Researcher: The site on this copper-binding protein from Alphaproteobacteria mixes methionines and aromatic rings with charged side chains and exposed backbone. How does a small helical binder cover the greasy parts without stranding polar groups away from water? We start from a 74-residue minibinder.

Target: MKFAFALVASLAIVGAAQAQDHGGHGGHAGHEASAAAVEGIGVVRAIDAKKASITINHEPIKALNWPQMTMPFKVSDPAVLANVKVGAKVRFTLKDKKITAIRPF

Starting binder: SFNFNFNFNFDGENSEEQQRKALRDYMKYTRQKEEIERRLKEGPSEELEKLLKKLKKLLEKIMDLIWDFAEANS

The two are predicted to dock like this:
């Protein structure tokens, strides 16, 4: 095996986000110190309920400086996936690396 | 032939350059993953299955970095 899988580097992660998962609120987070939530829009490409994961081709997310891309997201609660279908265009809320709410666009 | 490059380097510090590289690499390796998956639909290949498994693990690690950069820079 000659592949350089040398991403064993422990990146010193400044993952001290104080934000906690909160129930979805329409639109945007308030000014509560830890309530910064990010909203995204995209088309669902895949759902893996066993991994509590959903893959979305999302439009650019300016707050994160992300371009349009397709990527998987973990969900904070599997119930978030209950009414979501592959191919649907959705609006979703991100907090603490997870989707906390998904609703129809 | 399949020509997949998994070389992934960082300078060890969070930076805008490293974030942009991680995002570009994620999109590039995702395209490579899709090509492998397409070839596997055309016929079985244990070599491609093993490569796909390794590529998925690489993509998971890059995704972790993307999240870490997003939190550090937001």
């Amino acid at each position: 095996m000659k592949f350089a899988f040398a991403l064993v580097a422990s990146l010193a992660i400044v993952g001290a986000a104080q934000a906690q998962d909160h129930g979805g609120h329409g639109g945007h987070a308030g000014h509560e110190a830890s309530a910064a939530a990010v909203e995204g829009i995209g088309v669902v490409r895949a759902i893996d309920a066993k991994k509590a994961s959903i893959t979305i081709n999302h439009e650019p997310i300016k707050a994160l400086n992300w371009p349009q891309m397709t990527m998987p997201f973990k969900v904070s609660d599997p119930a978030v996936l209950a009414n979501v279908k592959v191919g649907a265009k959705v609006r979703f809320t991100l907090k603490d690396k997870k989707i906390t709410a998904i609703r129809p666009f | 032939s399949f020509n997949f490059n998994f070389n992934f380097n960082f300078d060890g510090e969070n930076s805008e350059e490293q974030q942009r590289k991680a995002l570009r690499d994620y999109m590039k390796y995702t395209r490579q993953k899709e090509e492998i998956e397409r070839r596997l639909k055309e016929g079985p290949s244990e070599e491609l299955e093993k490569l796909l498994k390794k590529l998925k693990k690489l993509l998971e690690k890059i995704m972790d970095l993307i999240w870490d950069f997003a939190e550090a820079n937001s």

Modeller: Every structure and outcome here is computed, with no measured affinity behind it. The binder, our current lead, uses two helices to face a target stretch running from Leu64 to Phe73, along with the target's Leu94 and Lys97.

Researcher: Does changing the binder's Lys53 to Arg, in the second helix, make it a better binder?

Modeller: No, it's predicted to be about the same. Neither side chain keeps contact with the target, and the positive charge is conserved. The current lead stays.

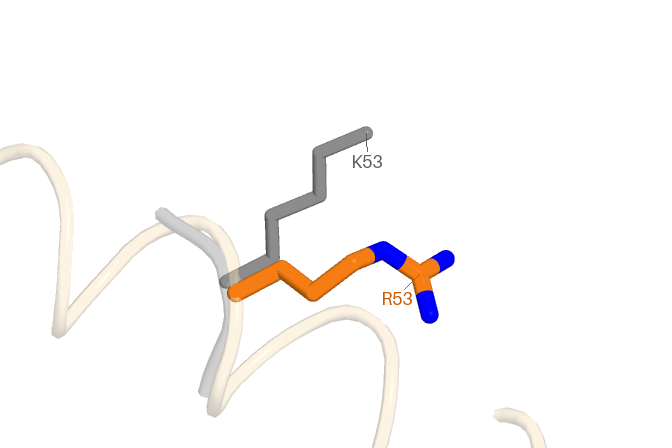
Lys53 to Arg, with no target residue near enough to draw; close-ups show old side chains in gray, new ones in orange and target residues in blue. Throughout, dashed lines are the polar contacts of just the one model drawn; the text follows the consensus of the predictions, so the two can differ.

Researcher: Is binding impaired by Gln19 to Ser with Tyr26 to Met, both in the first helix?

Modeller: Yes, severely, in the prediction. The shorter serine loses Gln19's hydrogen bond to the backbone of target Leu64. Tyr26 lay against target Met69 and Met71, whereas the methionine meets Met71 and Pro72, and the binder docks differently. Either change could be responsible, and neither is kept.

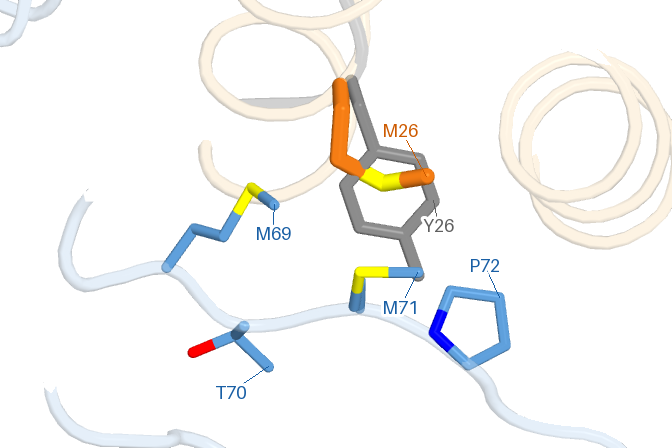
Tyr26 to Met, with target Met69, Thr70, Met71 and Pro72.

Researcher: Is binding preserved, improved or reduced following Met27 to Phe in the first helix and Trp67 to Val in the second?

Modeller: Predicted binding is greatly reduced. The binder's Trp67 spanned target Trp66, Met71, Phe73, Leu94 and Lys97; valine reaches only Trp66 and Lys97. Position 27 trades target Met69 for Pro67. Losing the broad indole ring is a plausible cause, though the pairing leaves that unproven.

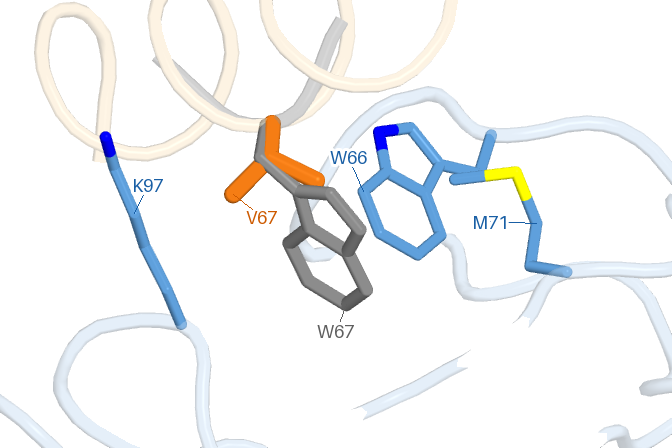
Trp67 to Val, with target Trp66, Met71 and Lys97.

Researcher: Describe the change in predicted affinity from Asn14 to Gln, in a binder loop.

Modeller: It holds steady. Neither amide has a lasting partner on the target. The binder moves and its Asp68 loses a salt bridge to target Lys97, which suggests that bridge is dispensable here. We keep the starting design.

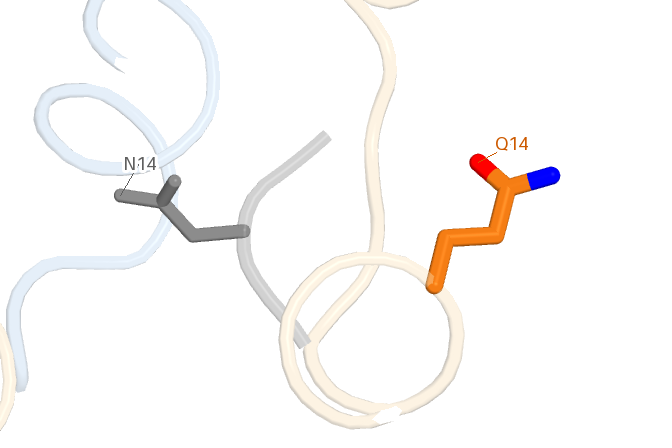
Asn14 to Gln, with no target residue close enough to show.

Researcher: Do Leu23 to Tyr and Ile66 to Phe, one in each helix, make a better binder?

Modeller: No, a worse one, as modelled. Tyr23 retains leucine's contacts with target Trp66, Pro67 and Met69 and adds a hydrogen bond to the Asn65 backbone. Phe66 still touches target Trp66, now hydrogen-bonds to it through the binder's backbone, and reaches Met69. These gains don't explain the decline. The binding orientation is different, so perhaps the rigid rings fit only by displacing the helices.

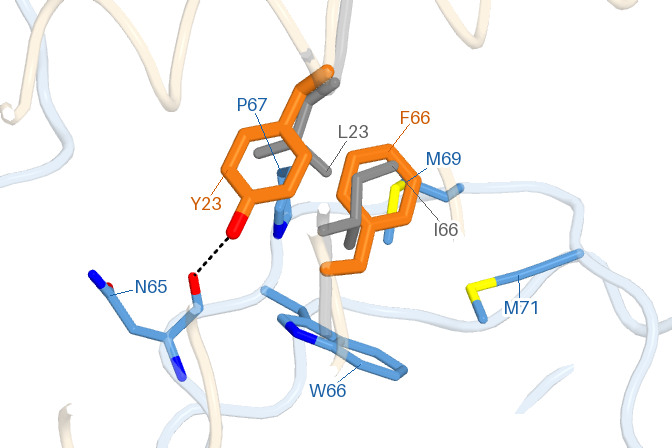
Leu23 to Tyr and Ile66 to Phe, with target Asn65, Trp66, Pro67, Met69 and Met71.

Researcher: Is binding impaired by the binder's Trp67 to Asp?

Modeller: Yes, predicted binding is badly impaired, and the binder can't be placed reliably, so its new contacts are unknown. A short carboxylate replaces the ring that covered target Trp66, Met71, Phe73 and Leu94, and charge is costly to bury. Together with the valine design, this suggests the position needs a large, mostly nonpolar side chain.

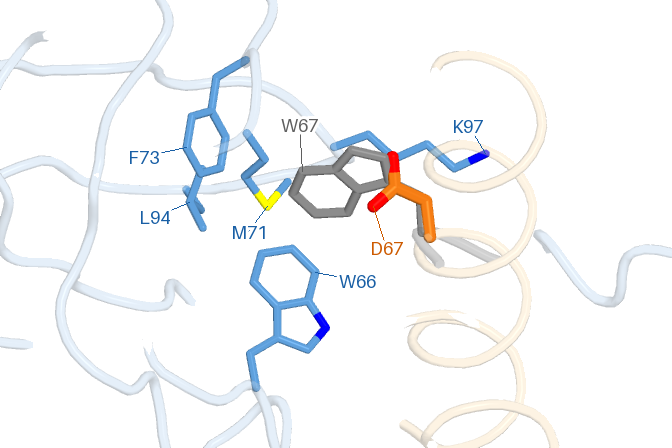
Trp67 to Asp laid onto the earlier design's pose, with target Trp66, Met71, Phe73, Leu94 and Lys97.

Researcher: Is binding preserved, improved or reduced following the binder's Tyr26 to Arg?

Modeller: Sharply reduced, by prediction. Arginine keeps target Met71 and hydrogen-bonds to the backbone of Thr70, but gives up Met69. The binder's Met27 also leaves target Met69, and its Asp68 parts from target Lys97. A charged group probably suits this methionine-rich surface poorly, even with a hydrogen bond to offer.

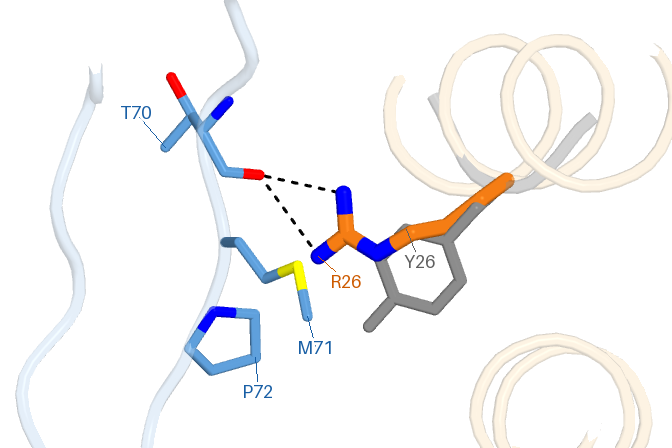
Tyr26 to Arg, with target Thr70, Met71 and Pro72.

Researcher: What happens to predicted affinity with Gln19 to Arg and Leu23 to Ala in the first helix?

Modeller: It falls. Arg19 rests against target Asn65, without glutamine's hydrogen bond to the Leu64 backbone. Ala23 still touches target Pro67 and Met69 but no longer reaches Trp66, and the binder settles in another orientation. Both the polar and the nonpolar loss could matter. The starting design remains the current lead.

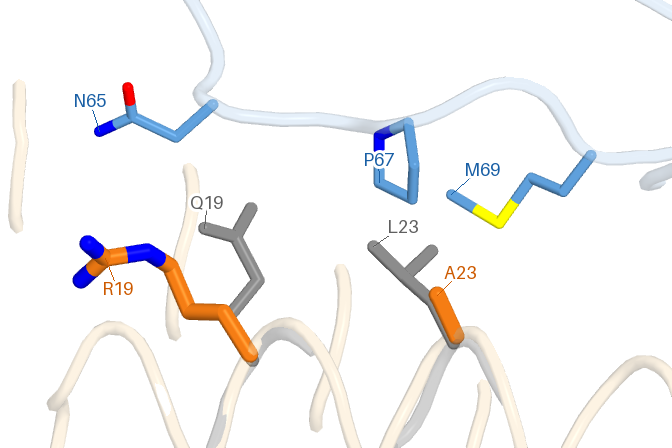
Gln19 to Arg and Leu23 to Ala, with target Asn65, Pro67 and Met69.

Researcher: Does Ile66 to Met, in the second helix, make this a better binder?

Modeller: Yes, it's predicted to. Isoleucine touched only target Trp66, while methionine extends to Met69 and Met71 as well. With a shift in position, the binder's Met63 also gains target Pro72. A long, flexible, unbranched chain can probably follow this surface better than branched isoleucine or a rigid ring. This becomes the current lead.

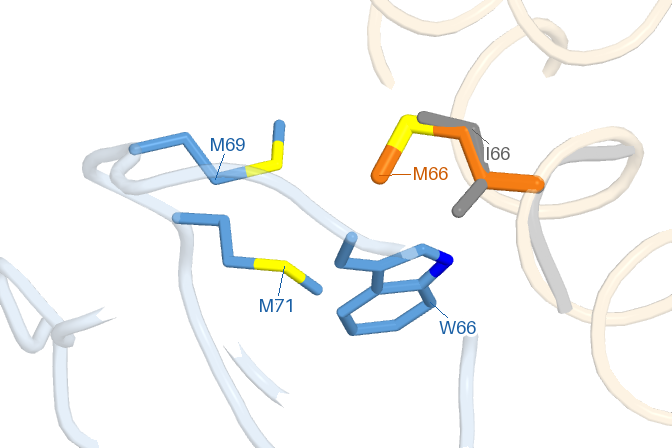
Ile66 to Met, with target Trp66, Met69 and Met71.

Researcher: Is binding impaired by Glu34 to Asp in the first helix and Glu46 to Pro in the second?

Modeller: No, it's expected to be preserved. Neither position holds on to the target before or after. The binder's Glu71 gains a salt bridge to target Lys97 without evident benefit, and the current lead stands.

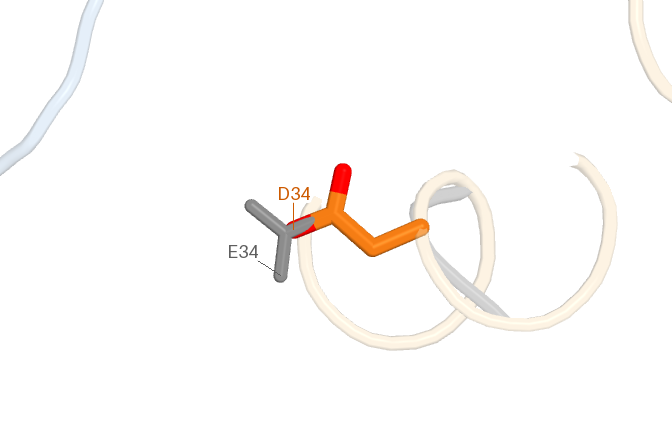
Glu34 to Asp, with no target residue within drawing range.

Researcher: Is binding preserved, improved or reduced following the binder's Gln19 to Leu?

Modeller: Reduced, in the model. In the current lead, Gln19 hydrogen-bonds to target Asn65 and the backbone of Leu64. Leucine can only lean against Asn65, so the lost polar pairing is the likely cost. A new salt bridge from binder Glu71 to target Lys97 doesn't make up for it.

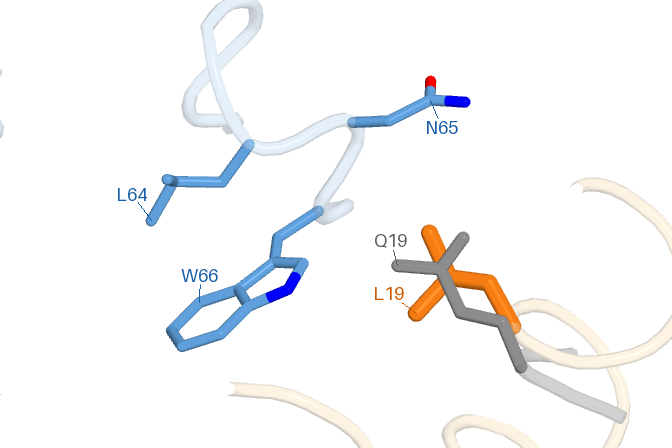
Gln19 to Leu, with target Leu64, Asn65 and Trp66.

Researcher: Describe the change in predicted affinity from Phe6 to Asp, in a binder loop, with Tyr26 to Leu.

Modeller: It falls steeply. Position 6 has no stable target contact either way. Leu26 touches target Met69 and Met71 just as tyrosine did, but the binder's Met66 loses both, while its Glu34 gains a salt bridge to target Arg45. Leucine's shape may disturb the neighbouring packing, though an indirect effect of Asp6 can't be excluded.

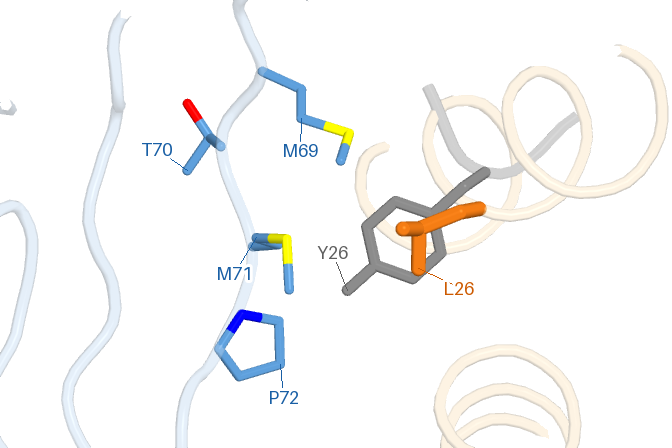
Tyr26 to Leu, with target Met69, Thr70, Met71 and Pro72.

Researcher: Does Phe10 to Val, also in a binder loop, give a better binder?

Modeller: No, it's predicted to be no different. Neither residue engages the target consistently, so removing the ring takes nothing obvious from the interface. Phe10 stays.

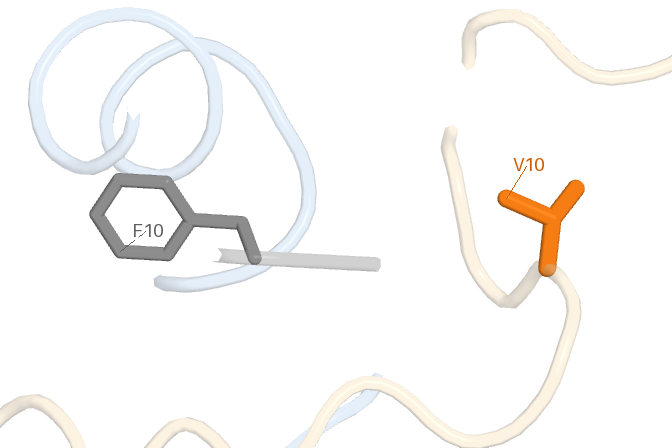
Phe10 to Val, with no target residue near enough to appear.

Researcher: Is binding impaired by Thr30 to Ser in the first helix?

Modeller: No, modelled binding is preserved. The threonine only grazes target Thr70 and serine loses that contact, so little seems to be at stake. Binder Glu71 again pairs with target Lys97, and the current lead is unchanged.

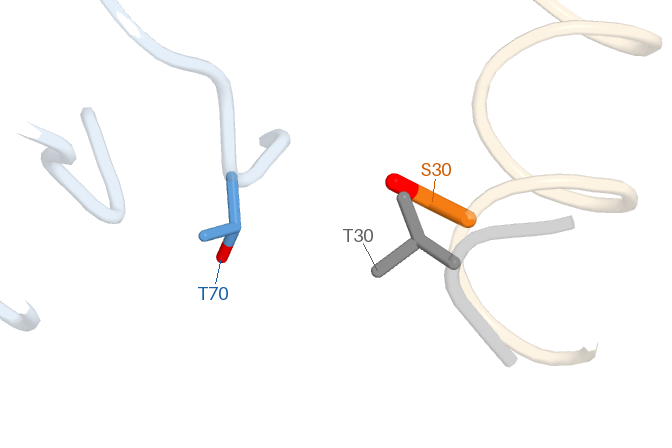
Thr30 to Ser, with target Thr70.

Researcher: Is binding preserved, improved or reduced following the binder's Tyr26 to Phe and Met27 to Val?

Modeller: Preserved, by prediction. Phenylalanine covers target Met69 and Met71 as tyrosine did, suggesting the hydroxyl is unnecessary. Met27 lay against target Pro67 and Met69, and valine just brushes Met69, a loss this design tolerates. Neither change is carried forward.

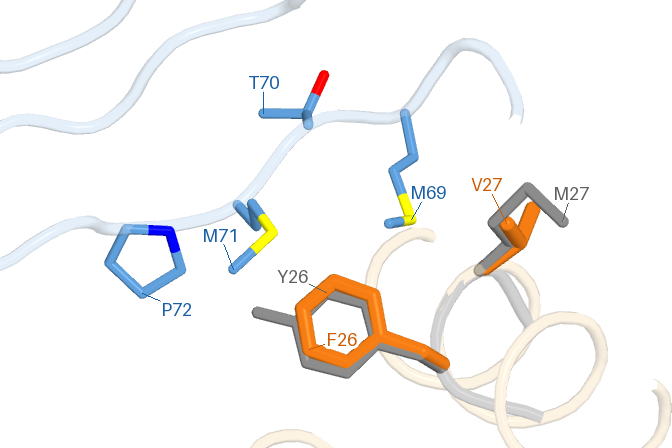
Tyr26 to Phe and Met27 to Val, with target Met69, Thr70, Met71 and Pro72.

Researcher: How does predicted affinity respond to the binder's Asn14 to Leu with Tyr26 to Met?

Modeller: It rises, making this the current lead. Position 14 remains clear of the target. Met26 keeps target Met71 and gives up Met69, and the binder resettles so that its Thr30 meets target Thr70 and Met71 and hydrogen-bonds to the Thr70 backbone. Binder Met63 loses target Pro72, and binder Trp67 loses target Phe73.

The slimmer methionine may let the first helix approach more closely, but Leu14 could contribute too. Met26 fared badly earlier alongside Ser19 and Ile66, so its value may depend on the rest of the binder.

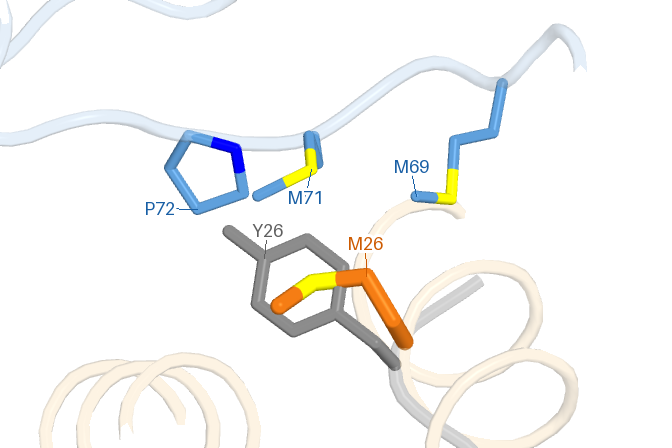
Tyr26 to Met, with target Met69, Met71 and Pro72.

Researcher: Do Lys28 to Gly in the first helix and Ala70 to Ser in the second make a better binder?

Modeller: No, a far worse one is predicted. Position 28 stays out of contact. Ser70 keeps alanine's contact with target Leu64 and adds hydrogen bonds to that residue's backbone and to target Trp66, so the contacts don't account for the drop. Glycine may destabilize the helix, or the hydroxyl may be costly to bury.

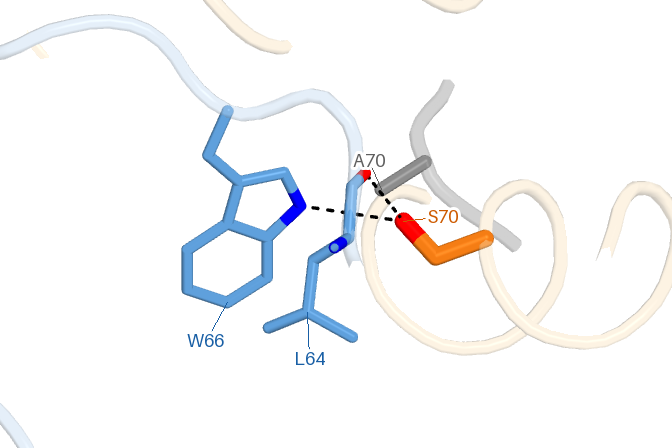
Ala70 to Ser, with target Leu64 and Trp66.

Researcher: Is binding impaired by Asp64 to Asn with Ala70 to Tyr, both in the second helix?

Modeller: Yes, heavily, in the prediction. Neutral Asn64 touches target Lys97 but forfeits aspartate's salt bridge. Tyr70 reaches beyond target Leu64 to Ala35, Val38 and the backbone of Ala36. As the binder moves, its Trp67 loses target Trp66, its Met66 loses target Met69, and its Glu60 loses a salt bridge to target Lys74. The bulky ring may lever the helix out of place, although the lost charge could share the blame.

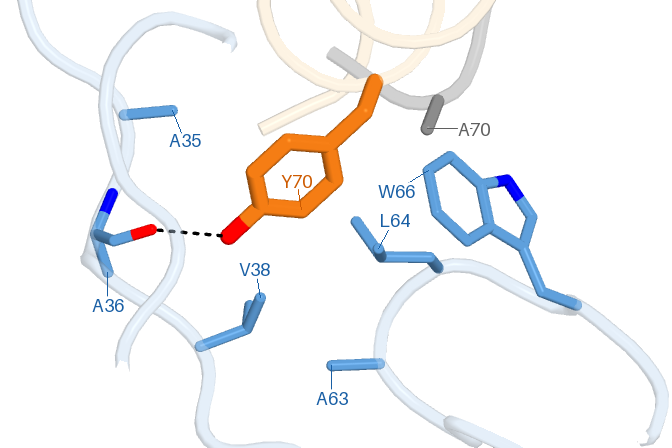
Ala70 to Tyr, with target Ala35, Ala36, Val38, Ala63, Leu64 and Trp66.

Researcher: Which design comes out best overall?

Modeller: The one carrying Asn14 to Leu, Tyr26 to Met and Ile66 to Met. It is predicted to bind far better than the start, with a confidently modelled interface.

Final binder: SFNFNFNFNFDGELSEEQQRKALRDMMKYTRQKEEIERRLKEGPSEELEKLLKKLKKLLEKIMDLMWDFAEANS

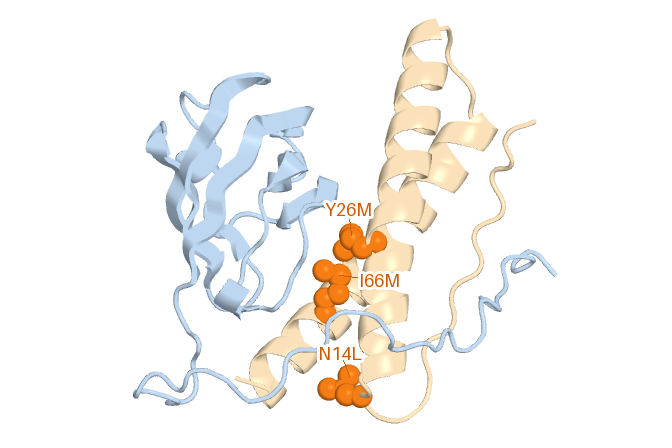
The whole final complex, with the target pale blue, the binder pale orange and side chains that differ from the start as orange spheres.

Researcher: What does this target want from a binder?

Modeller: The predictions favor close nonpolar cover of the target's Trp66, Met69 and Met71. On the binder, that means a large tryptophan at 67, a flexible methionine at 66 and a mid-sized leucine at 23, supported by Met63 and Met27. Position 26 takes an aromatic ring or, in the final setting, methionine. Small, nonpolar alanine looks safest at 70, though its replacements never came alone.

Around that core, the binder's Thr30 hydrogen-bonds to the target's backbone. Binder Glu34, Lys56 and Glu60 form salt bridges with target Arg45, Asp48 and Lys74 respectively, and binder Asp64 and Asp68 with target Lys97, though none is shown to be essential. Glutamine is favored at binder position 19, where it made hydrogen bonds in earlier designs, although it isn't among the final contacts.

The predictions argue against charge at binder positions 26 and 67 and, less cleanly, against shrinking 67, leucine at 26, or added bulk at 23 and 70. They favor extra contacts that leave the nonpolar core well seated.